Q: How does an antibody hold a surface where greasy helical side chains lie right beside a cluster of glutamates?

A: It has to cover the nonpolar part without stranding the charges, which pay to give up their water. The target here is a methoxymalonate biosynthesis protein from Actinomycetes, possibly just one domain of it, and the binder is an antibody Fv. Computation alone supplies every structure and every verdict on binding; nothing is measured.

Q: These are the sequences, numbered sequentially along each chain, not by an antibody scheme.

Target: MADDRIRNELRTFVRDRTGIETADGKDLFGQGLISSMFAMELVVYVEETFEVEIVGRDLALDNFRSIDAMATLVGRLRGDDAA

Starting Fv: VH: EVQLQQSGPELVQPGASVKISCKTSGYTDNYYIIHWVKQSHGKSLEWIGGILETFGITSYKQSFKDKATLTVDKSSSTAYMELNSLTSEDSAVYYCATNPRTYWGQGTLVTVSA VL: DILLTQSPAILSVSPGERVSFSCRASQSNYSKAHWFQQRINGSPRLLIEYNSRLASGIPSRFSGSGSGTDFTLTINSVESEDIADYYCQQRYYPPYTFGSGTKLEIK

This is the structural model for those sequences.
């Protein structure tokens, strides 16, 4: 339930920036879907939207590579149950 | 604790370049975003850009895209900002910060004079 | 770009008074502001994040609130060490922007 809400926020953000619906497992960086400005915006957006701090080992490209990865990261940082 | 130590003040001539350093200490793994912020005398803070070294990316406010260049030397845990083609309008205090809510450097005064 | 308008430019109050700082955003599609203190010759220091979350080590006399485009920082009982400039910030939409600042003076 909480995971679904996180995924819906992330899907909306990605659609708004890319103009397309993106599968939750799709690599956002490998297809040229994301510019470098958008990549930093994405990291800051996740921090701001879910009110989490992303530093150290959590600030890794693989954690932001897909909607699935970001939802998992947010769930862990907030202490949510695993989806 | 985490500290950001910036290079000392710079007095430079118009048309020159300057490179400001920001050395981080107290981090165990050097995974963070370094943001750079300009503050002209008596004025507010202005975000210049940020560098996310682990992703290999930099992002700039559009007005600074041709003015500033951000780099990181990971081996020395030092971030750099180079400002080119300096004019009097570039005279300001420049800050590095790891995240606006965590840690800030002490600031570097750049003065551009004839 | 999102403009943050702070008013007034200068607040002048007596010790022990309650004071509020105003920040207004140019757009209404986000609702989170962050607040910084900058003492003379000092670096910015985070006070409040996400409208109302008190940063680590910040005295409880500081509080924040906001909704829509209007955000407020409050010092419940001003102390002499609170003499500083105060800035709001948005981090929702790049470029990330700061307000013009409000200077707090003690009478």
């Amino acid at each position: 339930m909480a995971d679904d809400r996180i995924r819906n926020e992330l899907r909306t953000f990605v659609r708004d920036r890319t103009g397309i619906e993106t599968a939750d497992g799709k690599d956002l960086f490998g297809q040229g879907l994301i510019s470098s400005m958008f990549a930093m915006e994405l990291v800051v957006y996740v921090e701001e939207t879910f009110e989490v701090e992303i530093v150290g080992r959590d600030l890794a490209l693989d954690n932001f590579r897909s909607i699935d990865a970001m939802a998992t990261l947010v769930g862990r940082l907030r202490g949510d149950d695993a989806a | 604790e985490v500290q950001l130590q910036q290079s000392g003040p710079e007095l430079v001539q118009p048309g020159a370049s300057v490179k400001i350093s920001c050395k981080t200490s107290g981090y165990t793994d050097n995974y963070y975003i370094i943001h750079w912020v300009k503050q002209s005398h008596g004025k507010s803070l202005e975000w210049i850009g940020g560098i996310l070294e682990t992703f290999g990316i930099t992002s700039y406010k559009q007005s600074f895209k041709d003015k500033a260049t951000l780099t990181v030397d990971k081996s020395s845990s030092t971030a750099y900002m180079e400002l080119n083609s300096l004019t009097s309008e570039d005279s300001a205090v420049y800050y590095c910060a790891t995240n606006p809510r965590t840690y800030w450097g002490q600031g570097t005064l750049v003065t551009v004079s004839a | 770009d999102i403009l943050l308008t702070q008013s007034p430019a200068i607040l002048s109050v007596s010790p022990g008074e309650r004071v509020s700082f105003s920040c207004r955003a140019s757009q209404s599609n986000y609702s989170k502001a962050h607040w910084f203190q900058q003492r003379i010759n000092g670096s910015p220091r985070l006070l409040i994040e996400y409208n109302s979350r008190l940063a680590s080590g910040i005295p409880s006399r500081f509080s924040g609130s906001g909704s829509g485009t209007d955000f407020t920082l409050t010092i419940n009982s001003v102390e002499s060490e609170d003499i500083a400039d105060y800035y709001c910030q948005q981090r929702y939409y790049p470029p990330y922007t700061f307000g013009s600042g409000t200077k707090l003076e003690i009478k």

Where does the Fv sit?

A: VH covers the target's nonpolar patch around M40, V43 and F64, and the loop from G56 to A60. VL mainly faces target V44, E48 and E51.

Q: Would a variant with VL Y50→P and VL Y96→F lose grip on the target?

A: Yes, its predicted grip loosens. In CDR-L2, Y50 hydrogen-bonds to the target's E47 backbone and lies against E48 and E51; proline, short and without a donor, touches only E48. In CDR-L3, F96 meets target E41 instead of V44. Hydrogen bonds from VH Y31, VH N99 and VL K32 also go, suggesting a wider disturbance.

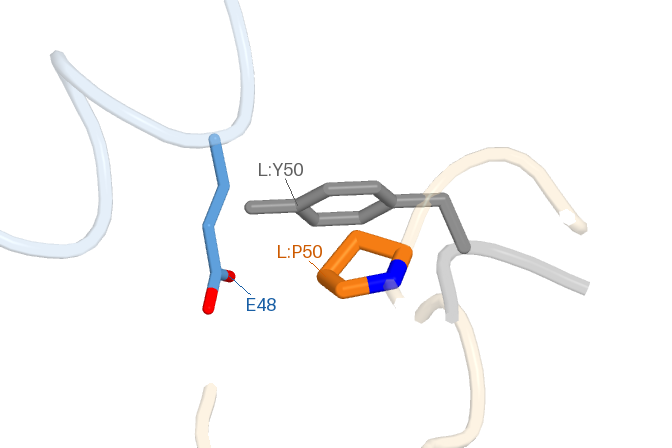
VL Y50→P near target E48, with the old binder laid onto the new pose; in close-ups, old side chains are gray, new ones orange and target residues blue. Only one of the repeated predictions is pictured each time, with dashes for its possible hydrogen bonds; the text goes by what most predictions agree on, which may be fewer bonds.

Q: Does binding get worse or better with VL K32→H and VL Y96→L?

A: Worse, the prediction says. K32, in CDR-L1, forms a salt bridge with target E51 and hydrogen-bonds to the backbone of E48 and T49. Histidine, shorter and mostly neutral, manages only a hydrogen bond to E48, while L96 falls away from V44. VL R53 picks up E51, apparently without making up the loss.

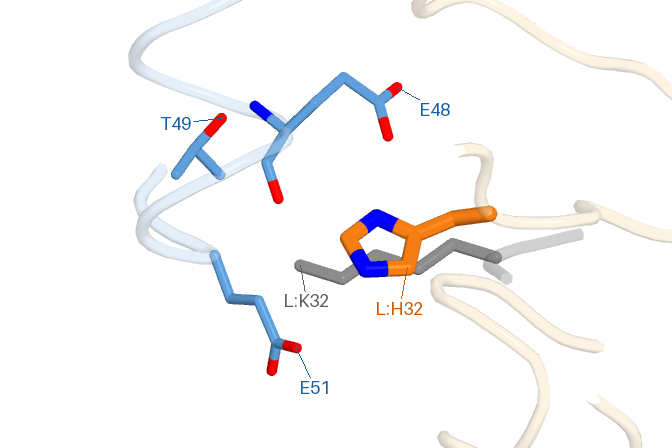
VL K32→H beside target E48, T49 and E51.

Q: Assuming VH Y31→F with VH L52→D were built, would it beat the best design so far?

A: Probably not; it is predicted to fall far short. Y31, in CDR-H1, originally meets target G56, and L52, in CDR-H2, rests against L59. The variant has no reliable placement, so its contacts cannot be read. A carboxylate in nonpolar surroundings is a plausible culprit.

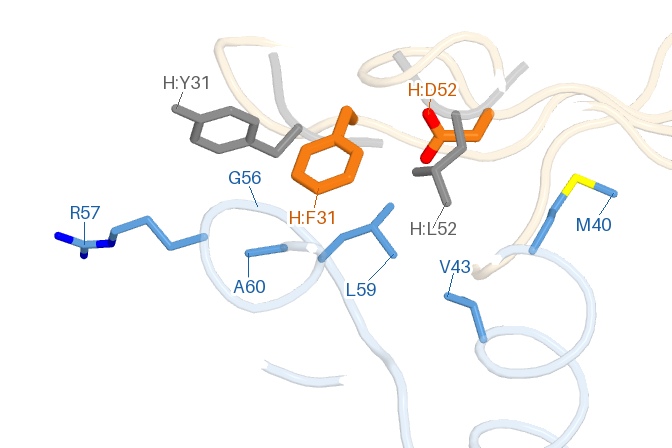
VH Y31→F and L52→D, with target M40, V43, G56, R57, L59 and A60.

Q: True or false: VH Y31→F with VH Y32→M would boost affinity.

A: False; predicted affinity stays level. F31 keeps the contact and hydrogen bond with target G56, since that bond joins two backbones and needs no hydroxyl. Position 32 only grazes target L59 either way. This tolerance of F31 points to VH L52→D as the previous variant's trouble.

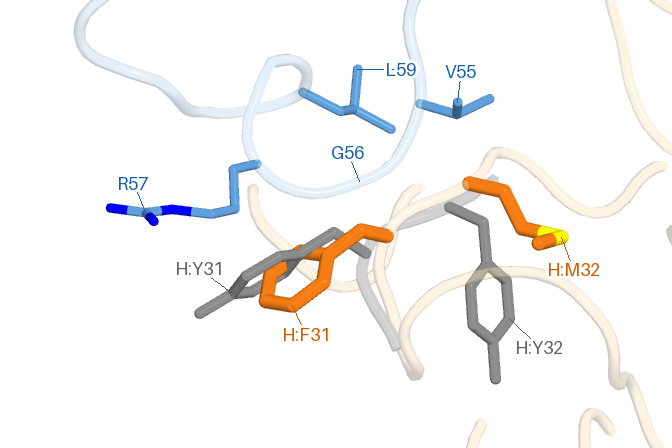
VH Y31→F and Y32→M near target V55, G56, R57 and L59.

Q: Would VH T54→S with VH R101→G loosen the hold?

A: No, the modelled hold is about the same. Serine retains the hydroxyl that lets T54, in CDR-H2, bond to the target's L59 backbone. Glycine gives up R101's contact from CDR-H3 with target E53, so that contact seems dispensable, though small gains by VH F55 and VL R53 may compensate.

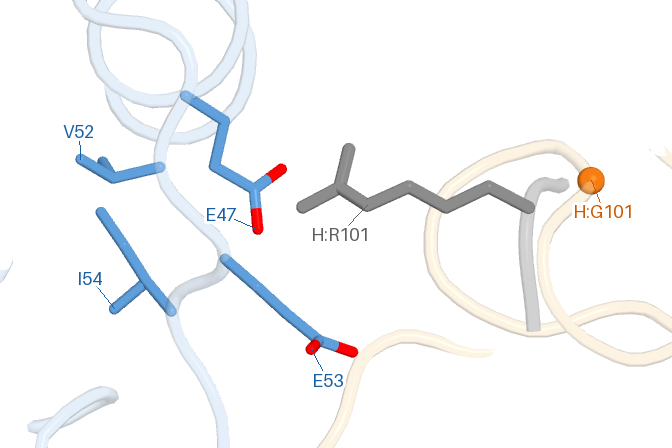
VH R101→G, with target E47, V52, E53 and I54.

Q: Is binding better or worse with VH G50→F and VL Y93→D?

A: Much worse, by prediction. G50, in CDR-H2, hardly reaches target M40. Phenylalanine contacts both M40 and V44, but VH S59 loses M40, so the ring may be crowding its neighbours. VL position 93 only skims target R17 before and after, and the new aspartate makes no salt bridge.

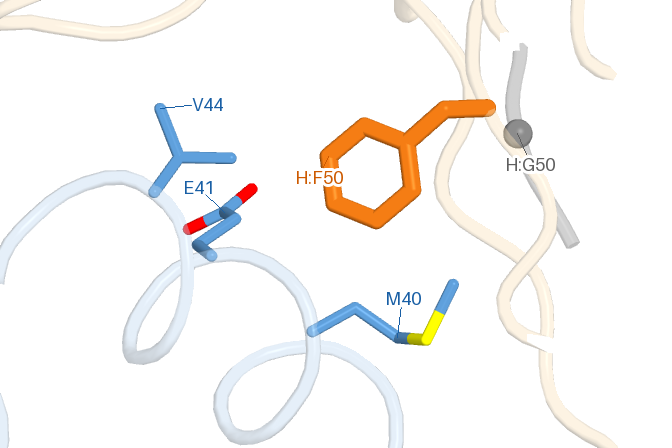
VH G50→F beside target M40, E41 and V44.

Q: Would a variant with VH G50→V and VL K32→E outdo the best design so far?

A: It is expected to fall well short. E32 loses all of lysine's contacts and puts negative charge near target E48 and E51, which probably repel it. V50 reaches target M40, and again VH S59 loses it. Hydrogen bonds from VH Y31 and N99 also disappear.

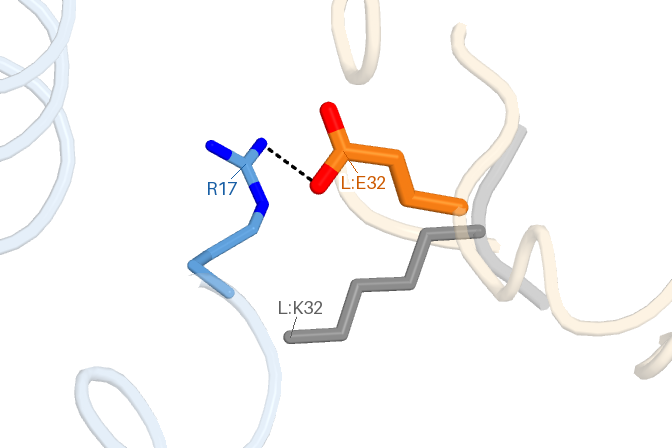
VL K32→E with target R17, the old binder laid onto the new pose.

Q: True or false: VH I33→N with VH I51→P raises affinity.

A: False; computed affinity drops sharply. I33, in CDR-H1, covers target M40 and V43, whereas polar asparagine leaves both and touches L59. I51 only brushes M40, but proline loses even that and may distort the start of CDR-H2. VL K32 also loses its bonds to the target backbone.

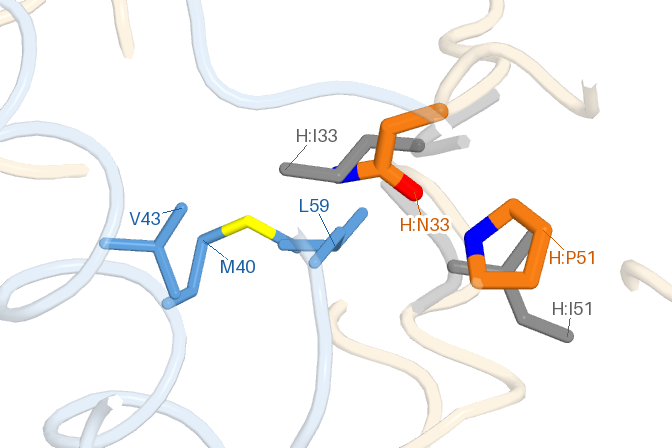
VH I33→N and I51→P, with target M40, V43 and L59.

Q: Would the Fv lose grip with VH Y32→F and VL Y96→F?

A: Yes, the modelled grip weakens. Each substitution removes just a hydroxyl: VH F32 still grazes target L59, and VL F96 still meets V44. VH I57 loses target M40, but the contacts offer little explanation. VL Y96 has now been replaced in three weaker variants, which casts suspicion on that change without isolating it.

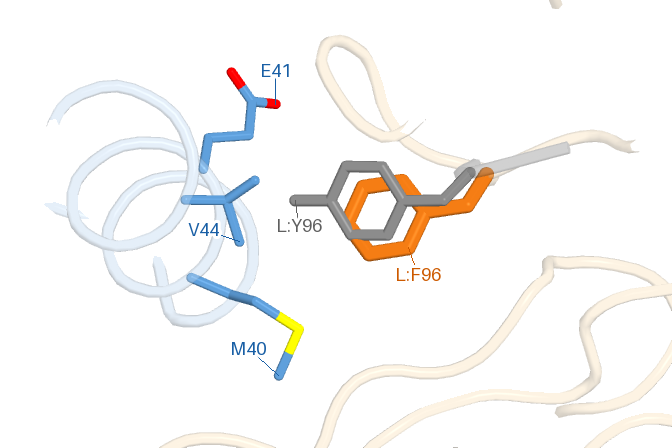
VL Y96→F near target M40, E41 and V44.

Q: Which way does binding move with VH I51→Q and VH R101→W?

A: Most likely neither way, as modelled. Q51 is as marginal to target M40 as isoleucine is, and W101 loses E53 without finding another partner. Among other shifts, VL R91 loses its salt bridge to target E48, hinting that this pairing is not essential.

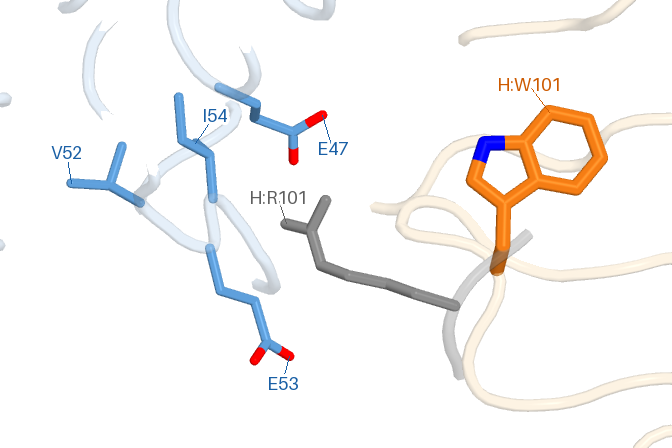
VH R101→W, with target E47, V52, E53 and I54.

Q: If built, would VH L52→Y with VH T54→R beat the best design so far?

A: Probably not; they are predicted to be even. Tyrosine extends leucine's contact with target L59 to A39, M40 and V43, and bonds to the L59 backbone. R54 loses threonine's bond to that same backbone, and VH F55 loses target V43 and A60. The contacts appear to change hands more than add up.

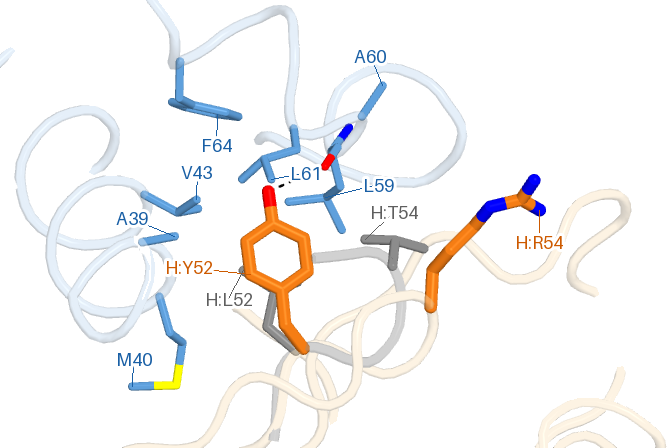
VH L52→Y and T54→R, with target A39, M40, V43, L59, A60, L61 and F64.

Q: True or false: VH I57→H with VH N99→P strengthens binding.

A: False; predicted strength is about unchanged. In CDR-H2, H57 keeps target S36 and A39 but gives up M40, which VH H35 now contacts. In CDR-H3, proline cannot make N99's hydrogen bond to target E47. That bond evidently can be spared in this combination.

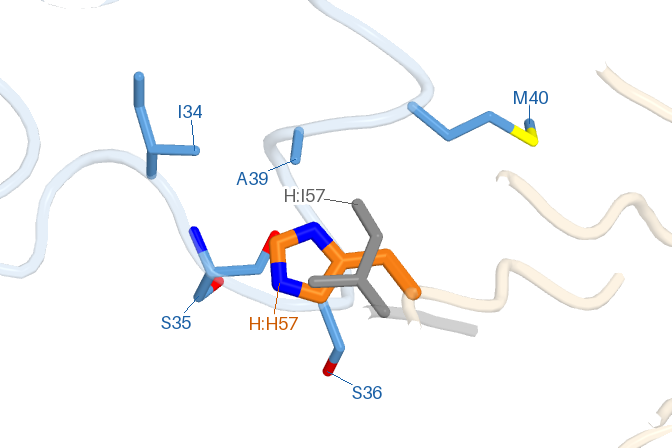
VH I57→H near target I34, S35, S36, A39 and M40.

Q: Would VH Y31→D with VH I57→V weaken the grip?

A: No, the predicted grip tightens, and this becomes the best design so far, with both substitutions carried forward. D31 retains the backbone bond and contact with target G56 and adds L59. The smaller V57 keeps target S36 and M40 but releases A39, while VH F55 gains L59. Shorter side chains may let the loops settle better, though neither substitution can be credited alone. Aspartate could suit the nearby target R57, but it forms no salt bridge.

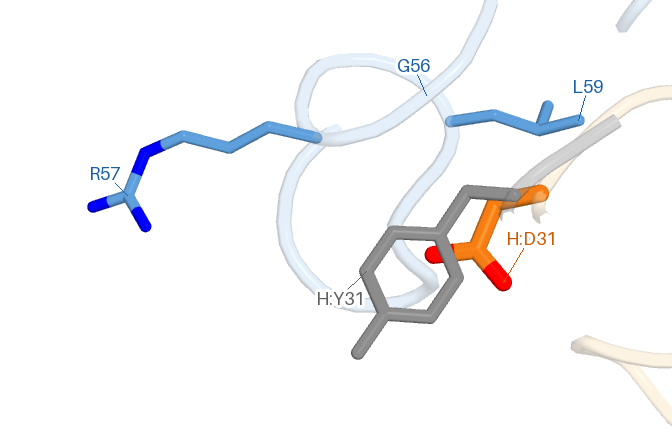
VH Y31→D beside target G56, R57 and L59.

Q: On that new background, do VL N29→V and VL A33→L help or hurt?

A: Neither, according to the prediction. These CDR-L1 positions make no lasting target contact before or after. Nearby VL K32 trades its target E51 salt bridge and backbone bonds for contact with E48 and T49 and a hydrogen bond to T49. Lysine seems to have more than one useful arrangement here.

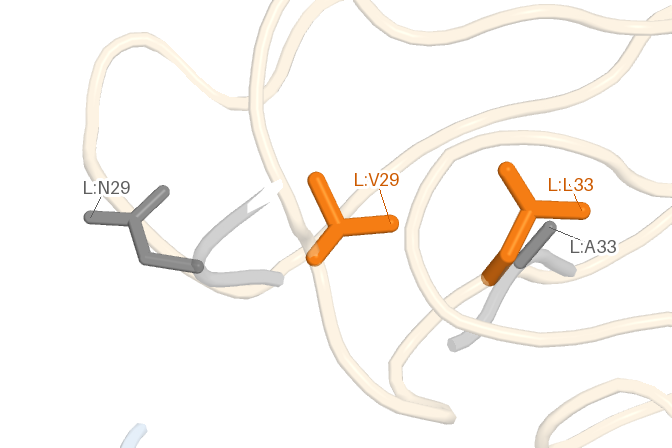
VL N29→V and A33→L, with the old binder laid onto the new pose and no target residue close enough to draw.

Q: Would a variant with VH L52→F and VL Y96→I surpass the best design so far?

A: It is predicted to trail by a wide margin. F52 adds target V43 to the M40 and L59 that leucine now covers, but VH F55 loses V43 and VH V57 loses S36. VL I96, like leucine earlier, has no steady hold on target V44. Competition between VH rings and the missing VL tyrosine could both contribute.

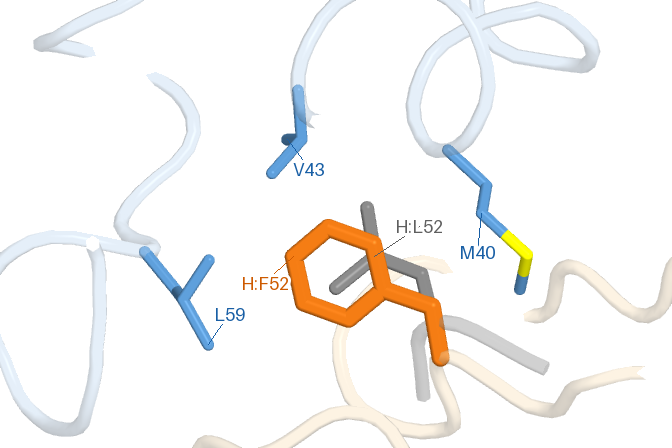
VH L52→F near target M40, V43 and L59.

Q: True or false: VH D31→Y with VH F55→W improves affinity.

A: False; computed affinity holds steady. The restored tyrosine keeps the target G56 bond and touches R57 in place of L59. W55 covers target A39, V43, A60, L61 and F64 as phenylalanine does, and bonds to the L59 backbone, while VH L52 loses M40. Either ring seems to fit, although opposing effects of the two substitutions could cancel.

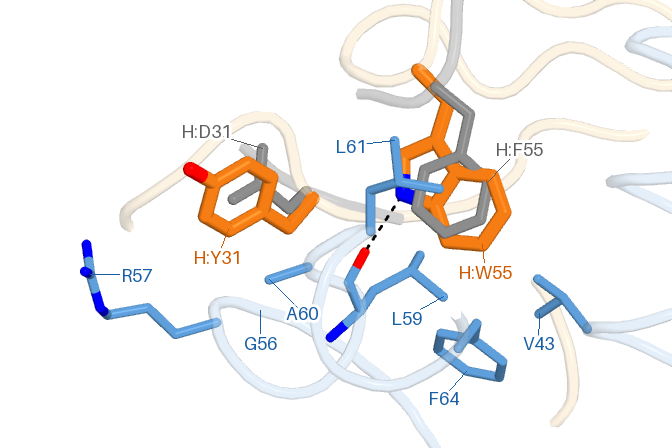
VH F55→W and D31→Y, with target V43, G56, R57, L59, A60, L61 and F64.

Q: Would the hold slacken with VH L52→W and VL K32→N?

A: Yes, it is expected to. W52 leaves target M40, spreads over A39, V43, L59, A60, L61 and F64, and bonds to the L59 backbone. That is F55's territory, and VH F55 loses V43, L59 and A60. Meanwhile, neutral VL N32 reduces lysine's network to a hydrogen bond with target E48, a likely cost.

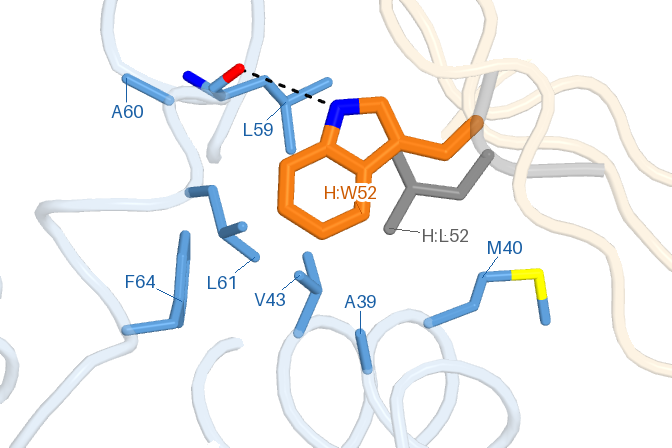
VH L52→W, with target A39, M40, V43, L59, A60, L61 and F64.

Q: Is binding worse or better with VH Y27→I and VL R91→M?

A: Better, the prediction says, and both substitutions are kept. VH position 27 has no steady target contact either way. In CDR-L3, methionine gives up R91's salt bridge to target E48 but still lies against that residue and also reaches V44. VH R101 takes over the salt bridge, VH W47 gains target M40 and VH Y32 gains V55, while VH F55 loses L59. Methionine plausibly suits this border between nonpolar and acidic surface, though an indirect effect of I27 remains possible.

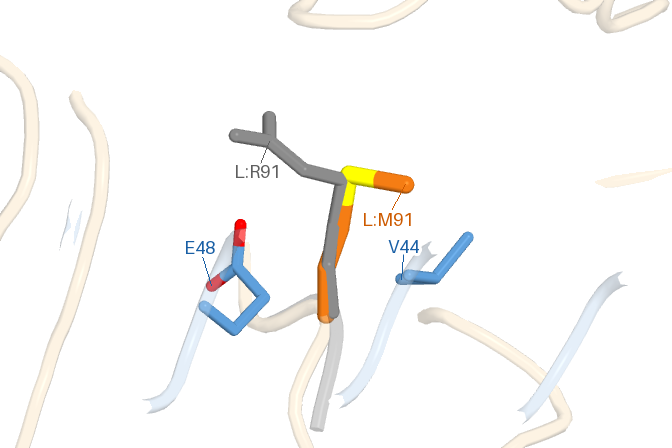
VL R91→M beside target V44 and E48.

Q: Which design is best overall?

A: That last variant, carrying VH Y27→I, Y31→D and I57→V with VL R91→M. It is predicted to bind better than the start, with moderate confidence in the modelled interface.

Final Fv: VH: EVQLQQSGPELVQPGASVKISCKTSGITDNDYIIHWVKQSHGKSLEWIGGILETFGVTSYKQSFKDKATLTVDKSSSTAYMELNSLTSEDSAVYYCATNPRTYWGQGTLVTVSA VL: DILLTQSPAILSVSPGERVSFSCRASQSNYSKAHWFQQRINGSPRLLIEYNSRLASGIPSRFSGSGSGTDFTLTINSVESEDIADYYCQQMYYPPYTFGSGTKLEIK

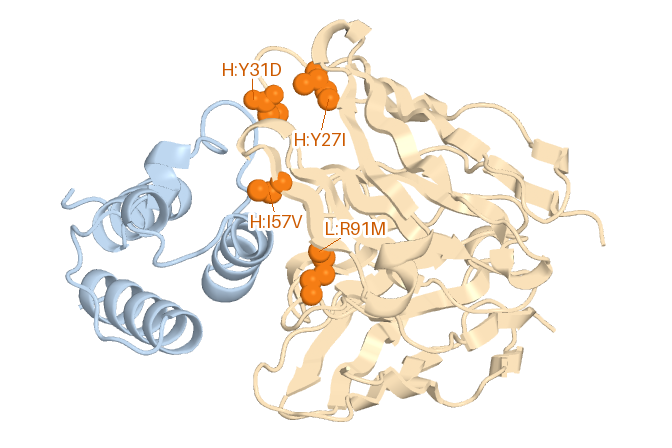
The whole final complex, with the target pale blue, the binder pale orange and side chains that differ from the start as orange spheres.

Q: What does this target want from a binder?

A: The predictions favor nonpolar side chains that share its greasy patch without crowding: VH I33 over target M40 and V43, VH L52 over M40 and L59, and an aromatic at VH 55 reaching L61 and F64. The preferred design also has a backbone bond from VH D31 to target G56, a compact VH V57, and VL Y96 and M91 against V44.

At the acidic edge, they favor positive charges and hydrogen-bond donors: VL K32 near target E48, T49 and E51, VL Y50 at the E47 backbone, and VL H34 and VH R101 at E48.

Since substitutions come in pairs, the cautions are inferences. The predictions argue against replacing VL K32, Y50 or Y96, enlarging VH G50, putting aspartate at VH 52, or combining a polar VH 33 with proline at VH 51. Larger rings at VH 52 bring no predicted gain in any pairing tried, apparently because they take surface that VH F55 already covers.